# Mutating a nanobody against a putative Se/S carrier protein-like domain

The nanobody covered a surface formed by several β-strands, a flanking helix and nearby loops on its target, a putative Se/S carrier protein-like domain-containing protein from Oscillospiraceae. All structures and binding outcomes here came from computation, not experiment.

Target sequence: MNFEYCLIVFNSTHAAMAAEKALKGSFEITIMPTLREISQSCGISVRFLPGDYDAVKAFLPGSPVPEGSYTIYGVARVDGKVVPQQLYPELA

Starting nanobody: QVQLVESGGGLVQPGGRLRLSCAASGFTSDDYSMQWYRQSPGTERELVAAILIGGGFTDYGDSVKGRFTISRDNAKTTVYLEMNSLKPEDTATYYCSALAGLDDYWGRGTQVTVSS

The predicted pose of the binder on its target:
């Protein structure tokens, strides 16, 4: 993965709050506004290190965060622009 | 250009209080977050508090929850950290940070010392 960071976006504020609470004890995270390049209903996102992607992805299903409530992106700068790429769920 | 300027640090006795300020300039929208980090000698930098400028959502590190409050002014140009019930372990350099898209911005830091 050649991303500058990973970003979790949510379908509700409840899911975002649950994720922030669950992840901050185990992972280095920061809250940030959901990127305007991502069209989602919740404006709160969680940023984490790309090297932690596999661990975060494995952690979330066992957490209080509802299944199906989140999408994970890798985020990179391409030609001076912010470009999010959906990583989870995997696109068919 | 974005600039972050901290102020309000100083020396205070245990149980005391301080208010830190971070003045932000150069943003073209309120679509960013601001954070306070702190670092003591020999330790890694730790997140103290964060706020989403546009929506006002806040979050806190476990060691300061209930004692510290992050807020912003009505103009959304200054972020504050109200520090109450200060302890010697709160002694650190406090840094204001902002996150906008892929861009990380940092202030120069302000020293807080809690000592008898």
């Amino acid at each position: 993965m050649n991303f500058e960071y990973c970003l979790i976006v949510f379908n509700s504020t409840h899911a975002a709050m649950a994720a922030e609470k669950a992840l901050k004890g185990s992972f280095e995270i920061t809250i940030m506004p959901t990127l305007r390049e991502i069209s989602q209903s919740c404006g709160i996102s969680v940023r984490f290190l790309p090297g932690d992607y596999d661990a975060v992805k494995a952690f979330l299903p066992g957490s209080p965060v509802p299944e199906g409530s989140y999408t994970i992106y890798g985020v990179a700068r391409v030609d001076g622009k912010v470009v999010p790429q959906q990583l989870y769920p995997e696109l068919a | 250009q974005v600039q972050l300027v901290e102020s309000g640090g100083g020396l205070v006795q245990p149980g005391g209080r301080l208010r830190l300020s971070c003045a932000a300039s150069g943003f073209t929208s309120d679509d960013y977050s601001m954070q306070w980090y702190r670092q003591s000698p020999g330790t890694e930098r730790e997140l103290v508090a964060a706020i989403l400028i546009g929506g006002g959502f806040t979050d806190y590190g476990d060691s300061v929850k209930g004692r510290f409050t992050i807020s912003r002014d009505n103009a959304k140009t200054t972020v504050y950290l109200e520090m109450n019930s200060l302890k010697p372990e709160d002694t650190a350099t406090y840094y204001c940070s902002a996150l906008a898209g892929l861009d990380d911005y940092w202030g120069r830091g302000t020293q807080v010392t809690v000592s008898s």

Numbering is sequential along each chain and follows no antibody scheme. In the starting model, the binder's CDR2 lay against target I31, M32, P33 and I44 and reached the helix bearing M17, E20 and K24. CDR3 met target strand residues including Y5, R47, V75, R77 and V82. Each mutant was made from, and compared with, the best design so far, called the parent.

## 1. D59K+L102E

This pair was predicted to be severely damaging, and the mutant could not be placed reliably on the target. In the parent, D59 in CDR2 lay near target E20 and formed a salt bridge with K24, while L102 in CDR3 nestled among target E4, Y5, V75, R77 and V82. A charge in that partly nonpolar site was plausibly costly, but the two mutations could not be judged separately.

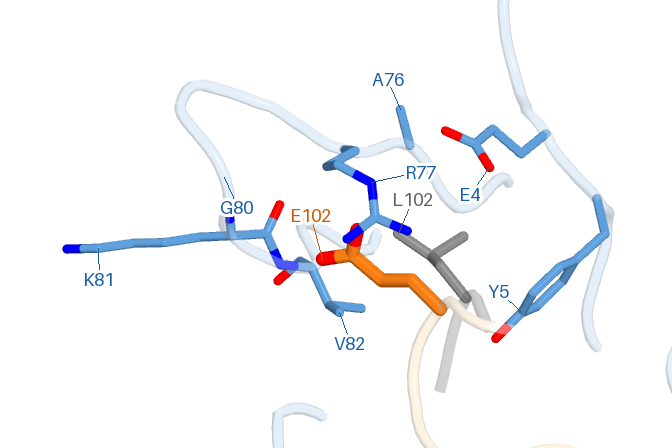
L102E laid onto the parent's pose near target E4, Y5, R77 and V82, with the old side chain gray, the new one orange and target residues blue. Here and below, any dashes link polar atoms that lie close in one sampled model; the text follows the consensus of the predictions, so the two can differ.

## 2. L99I

Predicted affinity increased with L99I in CDR3. Leucine had touched target M32 and R47, and isoleucine kept both while adding T30. Branching closer to the backbone may have fitted this strand surface better at no cost in hydrophobicity. The mutant became the parent.

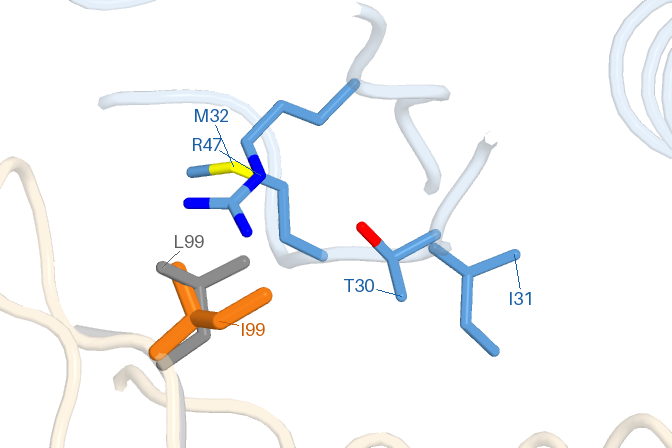
L99I beside target T30, I31, M32 and R47.

## 3. L52F

L52F in CDR2 underperformed badly in silico and yielded no trustworthy model of the complex. Leucine had rested on a nonpolar patch formed by target I31, M32, P33 and I44. Phenylalanine suits such a patch chemically, so the ring may have been hard to accommodate in this parent.

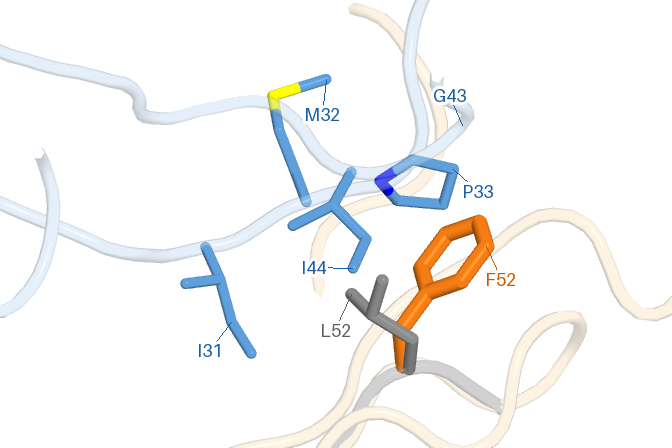
L52F laid onto the parent's pose near target I31, M32, P33 and I44.

## 4. L52V

Valine at the same CDR2 position was predicted to be harmful. It retained target I31, M32 and P33 but no longer reached I44, suggesting that the shorter side chain left part of the patch uncovered.

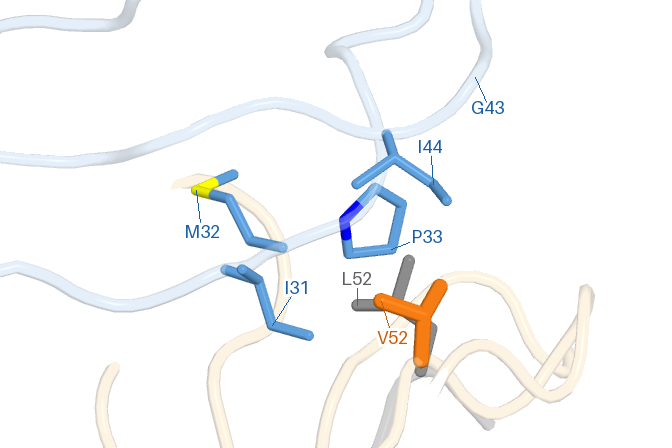
L52V with target I31, M32, P33 and I44.

## 5. A50L

A50L in CDR2 was predicted to be advantageous and was carried forward. Both residues touched target I31, but leucine probably buried more of it. The gain came even though binder S33 lost its hydrogen bond to the target I31 backbone, and binder D59 lost its packing with target E20 and its salt bridge to K24.

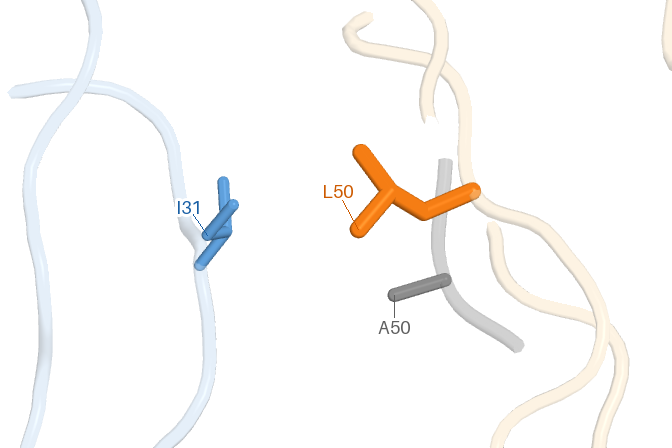
A50L against target I31.

## 6. D31N

The CDR1 mutant D31N outperformed the parent in silico and replaced it. Aspartate had formed a salt bridge with target R36, whereas asparagine lay against P33 and R36 and hydrogen-bonded to the T34 backbone. A neutral amide, cheaper to desolvate, may have suited this loop better. Elsewhere, the salt bridge from binder framework residue D62 to target K24 disappeared.

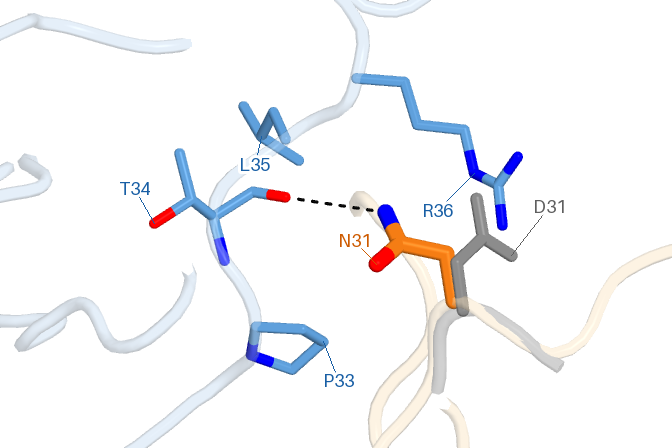
D31N at the target loop containing T34, L35 and R36.

## 7. L102Y

Predicted affinity decreased sharply with L102Y in CDR3. Tyrosine gave up leucine's contacts with target Y5 and V75, touched A76 and K81, and hydrogen-bonded to the backbone of A76, K81, V82 and V83. These bonds apparently did not compensate for losing leucine's nonpolar fit.

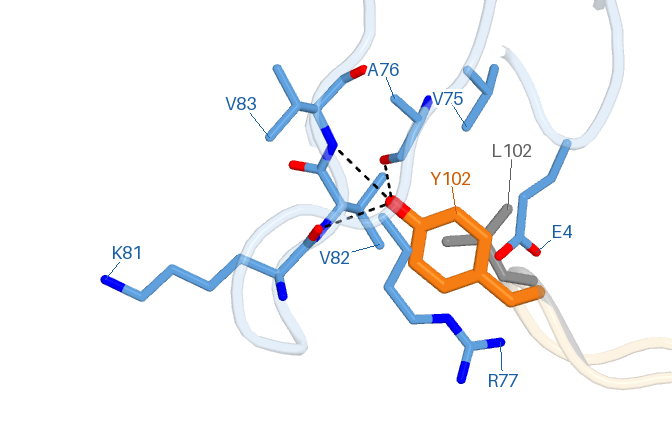
L102Y among target V75, A76, R77, K81, V82 and V83.

## 8. I99K

I99K in CDR3 was predicted to be highly damaging, leaving the binding mode unresolved. In this parent, isoleucine lay against target M32. Lysine would have brought a positive charge to that nonpolar contact and close to target R47, either of which could have been unfavorable.

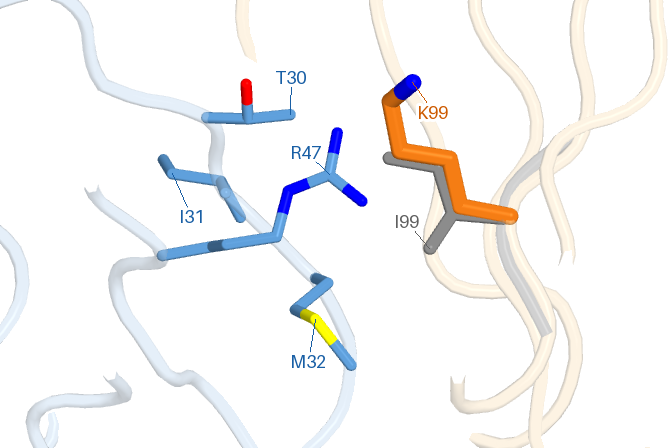
I99K laid onto the parent's pose near target T30, M32 and R47.

## 9. S29D+N31D

Together, these CDR1 mutations underperformed in silico. Binder S29 had only grazed target R36, and both new aspartates formed salt bridges with it. Position 31, however, lost its contact with target P33 and its hydrogen bond to the T34 backbone, while the bridge from binder D62 to target K24 returned. The result agreed with mutant 6, although the effect of S29D alone remained unknown.

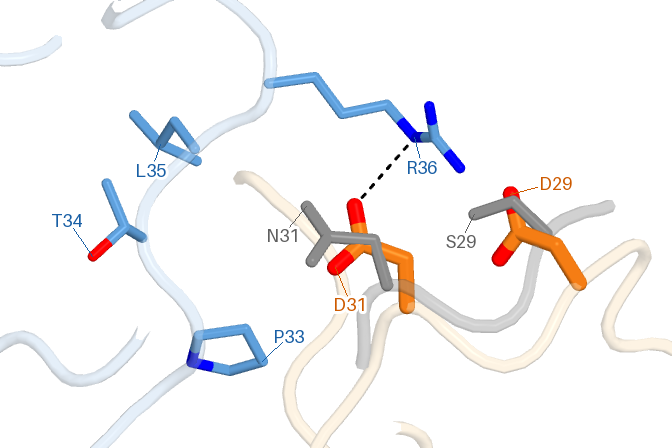
S29D+N31D near target P33, T34 and R36.

## 10. L102W

Tryptophan at CDR3 position 102 was predicted to be very harmful. It kept all of leucine's partners, target E4, Y5, V75, R77 and V82, and added A76, so the contacts alone did not explain the loss. As with tyrosine, the ring may have been too bulky to sit well there.

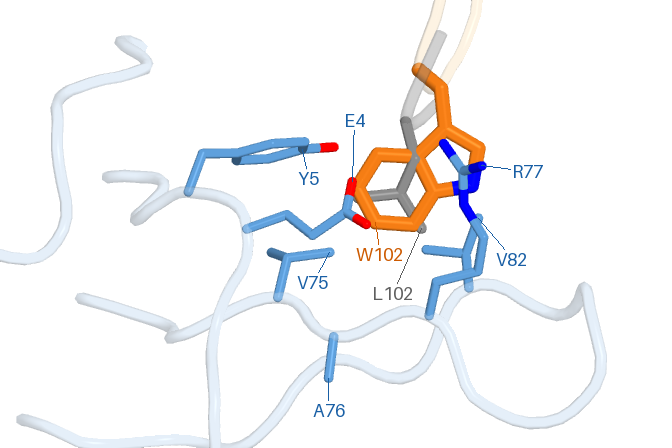
L102W among target E4, Y5, V75, A76, R77 and V82.

## 11. S33N+D59G

Predicted affinity decreased steeply for S33N+D59G, and the nanobody shifted on the target. In CDR1, asparagine pressed against target M32 and P33, which serine had only brushed. In CDR2, glycine removed the like charge near target E20 but made little contact itself.

Binder framework residues R45 and L47 now met the target helix, while binder N31 lost target P33 and T34, and binder L52 lost M32. The shift could not be assigned to either mutation alone.

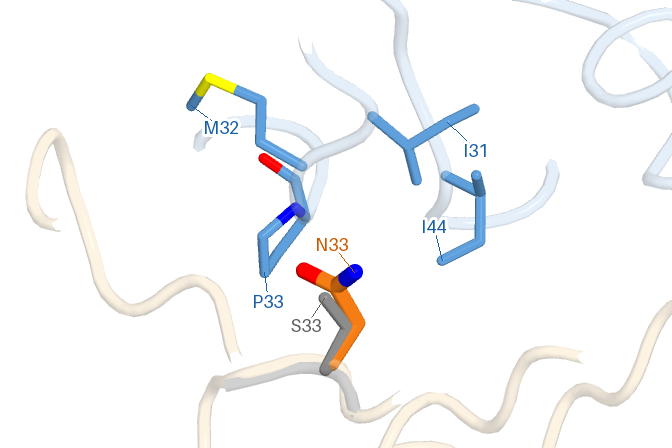
S33N near target I31, M32, P33 and I44, with the old binder laid onto the new pose.

## 12. L52F+D59M

This CDR2 pair was predicted to be helpful and formed the next parent. Leucine at 52 had by now touched target M32, P33 and I44, and phenylalanine covered I31 as well. Methionine at 59 removed the like charge near target E20 and lay along M17, E20 and I31. Target P33 also traded its contact with binder N31 for one with S33.

The two side chains plausibly formed a broader nonpolar face. L52F had been strongly disfavored in mutant 3, so its effect seemed to depend on its surroundings. Positions 50 and 31 had also changed since then, and neither mutation in the pair could be credited alone.

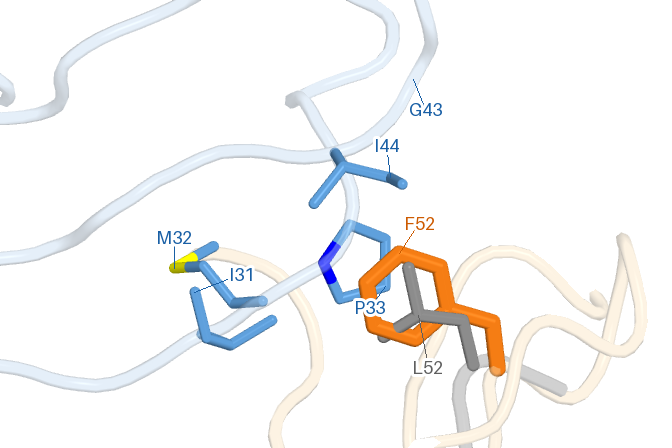
L52F over target I31, M32, P33 and I44.

## 13. D104H

D104H in CDR3 fell far behind the parent in silico. Aspartate's salt bridge to target R47 gave way to a hydrogen bond from histidine. Histidine is mostly uncharged at neutral pH, which suggested that the negative charge mattered here.

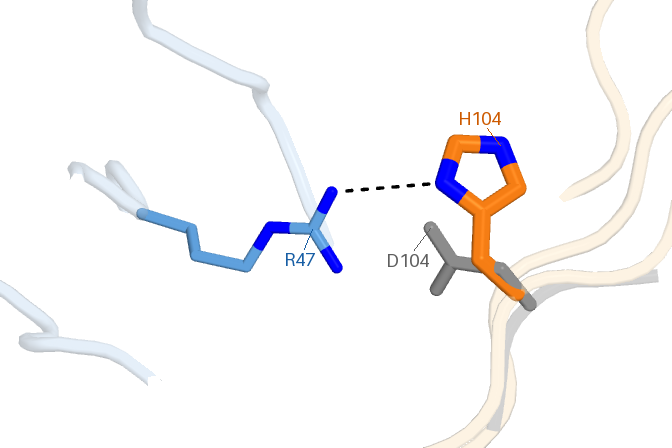
D104H facing target R47.

## 14. L102Y

In the current parent, L102Y was again predicted to be damaging. The CDR3 tyrosine touched target Y5, R77 and V82 but lost E4 and V75. Both tyrosine models lacked the V75 contact, consistent with a site better shaped for leucine.

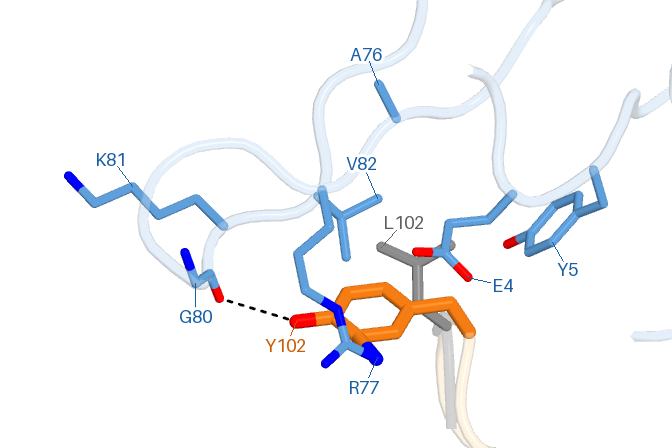
L102Y near target E4, Y5, R77 and V82.

## 15. L50F

A large decrease in predicted affinity followed L50F in CDR2. The ring extended from target I31 to M32 and I44, but binder F52 lost I31 and M32, and binder M59 lost M17. Binder F57 picked up target T13. Position 50 thus appeared to have room for leucine, whereas phenylalanine crowded its neighbors off the patch.

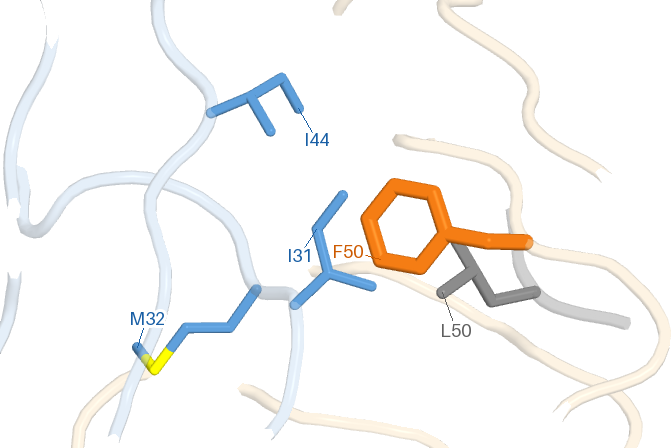
L50F against target I31, M32 and I44.

## 16. D104E

D104E in CDR3 was predicted to be tolerated, with no clear gain, and was not kept. Glutamate preserved the salt bridge to target R47, and binder L102 additionally touched target A76. Set beside D104H, this suggested that charge mattered more than side-chain length.

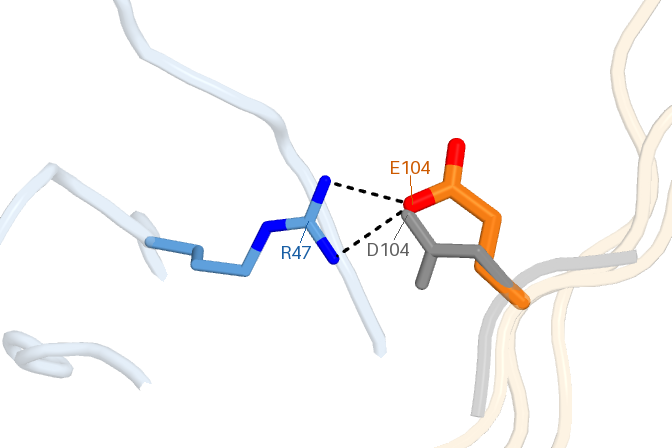
D104E paired with target R47.

## 17. N31G

Glycine at CDR1 position 31 was predicted to be harmless, and the parent was retained. Asparagine by now only skimmed target P33, T34, L35 and R36, and glycine kept just a faint contact with P33. The earlier benefit of D31N may have owed more to removing the acid than to the amide, or its contacts may have faded in importance.

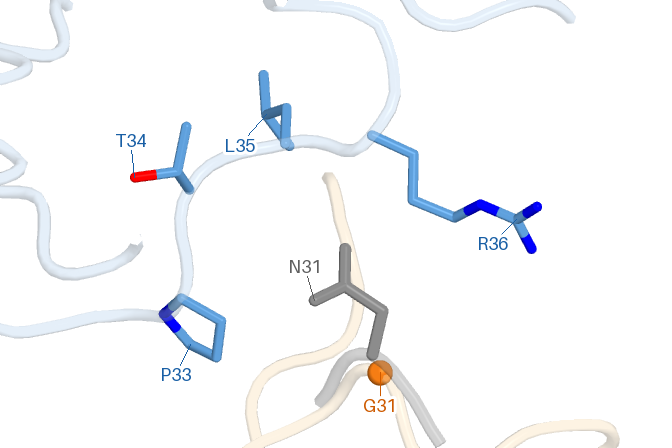
N31G beside target P33, T34, L35 and R36.

## 18. G101L

G101L in CDR3 underperformed the parent in silico. Leucine kept the backbone hydrogen bond to target Y5 and added contacts with L35 and V82, while binder I99 regained target T30. However, neighboring binder L102 lost target E4, Y5 and V75. The new side chain probably displaced a more valuable one.

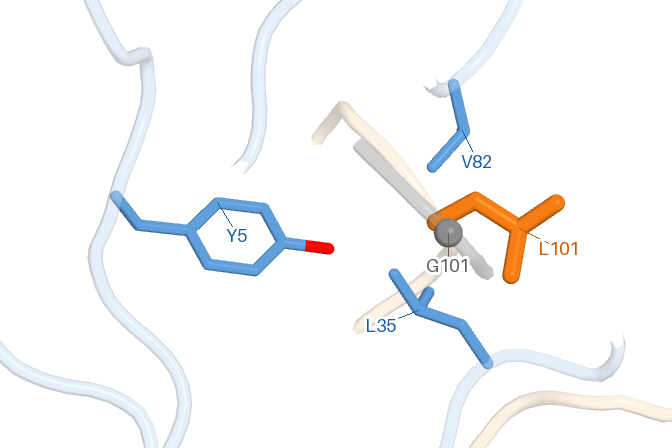
G101L with target Y5, L35 and V82.

## 19. F52V

Predicted affinity decreased with F52V in CDR2. Phenylalanine had spanned target I31, M32, P33 and I44, whereas valine reached only P33. A new contact between binder F57 and target T13 did not offset this. As in mutant 4, valine seemed too small for the patch.

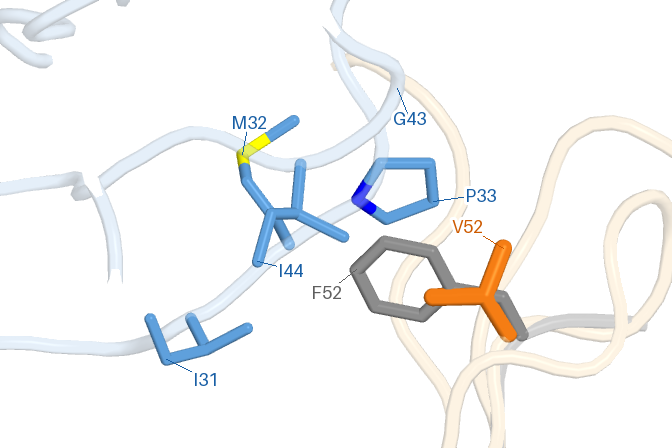
F52V with target I31, M32, P33 and I44.

## The resulting design

Mutant 12 was the best overall and carried D31N+A50L+L52F+D59M+L99I. It far outperformed the starting nanobody in silico, and its interface was modelled with confidence.

Final nanobody: QVQLVESGGGLVQPGGRLRLSCAASGFTSDNYSMQWYRQSPGTERELVALIFIGGGFTMYGDSVKGRFTISRDNAKTTVYLEMNSLKPEDTATYYCSAIAGLDDYWGRGTQVTVSS

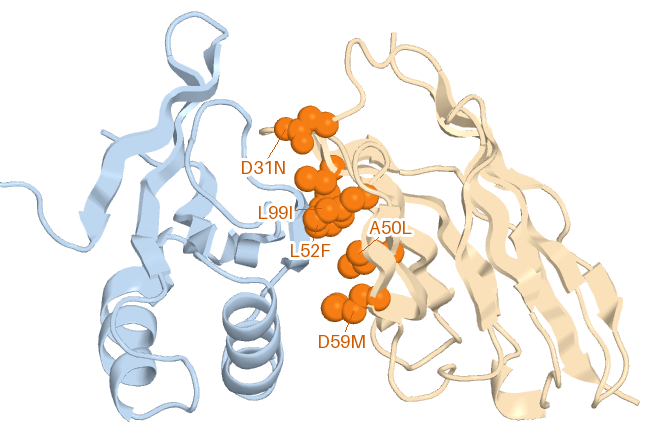
The final complex, with the target pale blue, the binder pale orange and the side chains that differ from the start shown as orange spheres.

## What the predictions favored

The predictions favored a nonpolar CDR2 face over target M17, I31, M32, P33 and I44. This meant leucine at binder position 50 and phenylalanine at 52 together with methionine at 59, alongside the unmutated F57. Size mattered in both directions: phenylalanine was disfavored at 50 and valine at 52.

In CDR3, they favored isoleucine at 99 against target M32, glycine at 101 with its backbone bonded to target Y5, and leucine at 102 among target Y5, V75 and V82. Position 104 called for an acid, either aspartate or glutamate, facing target R47. Binder D103 also paired with target R77 but was never varied. In CDR1, position 31 did well with a neutral residue.

The changes to avoid were lysine at 99, leucine at 101, aromatic rings at 102 and loss of the charge at 104. Salt bridges to target K24 and R36 appeared dispensable, and extra contacts brought no predicted benefit when they came at the expense of a neighbor's fit.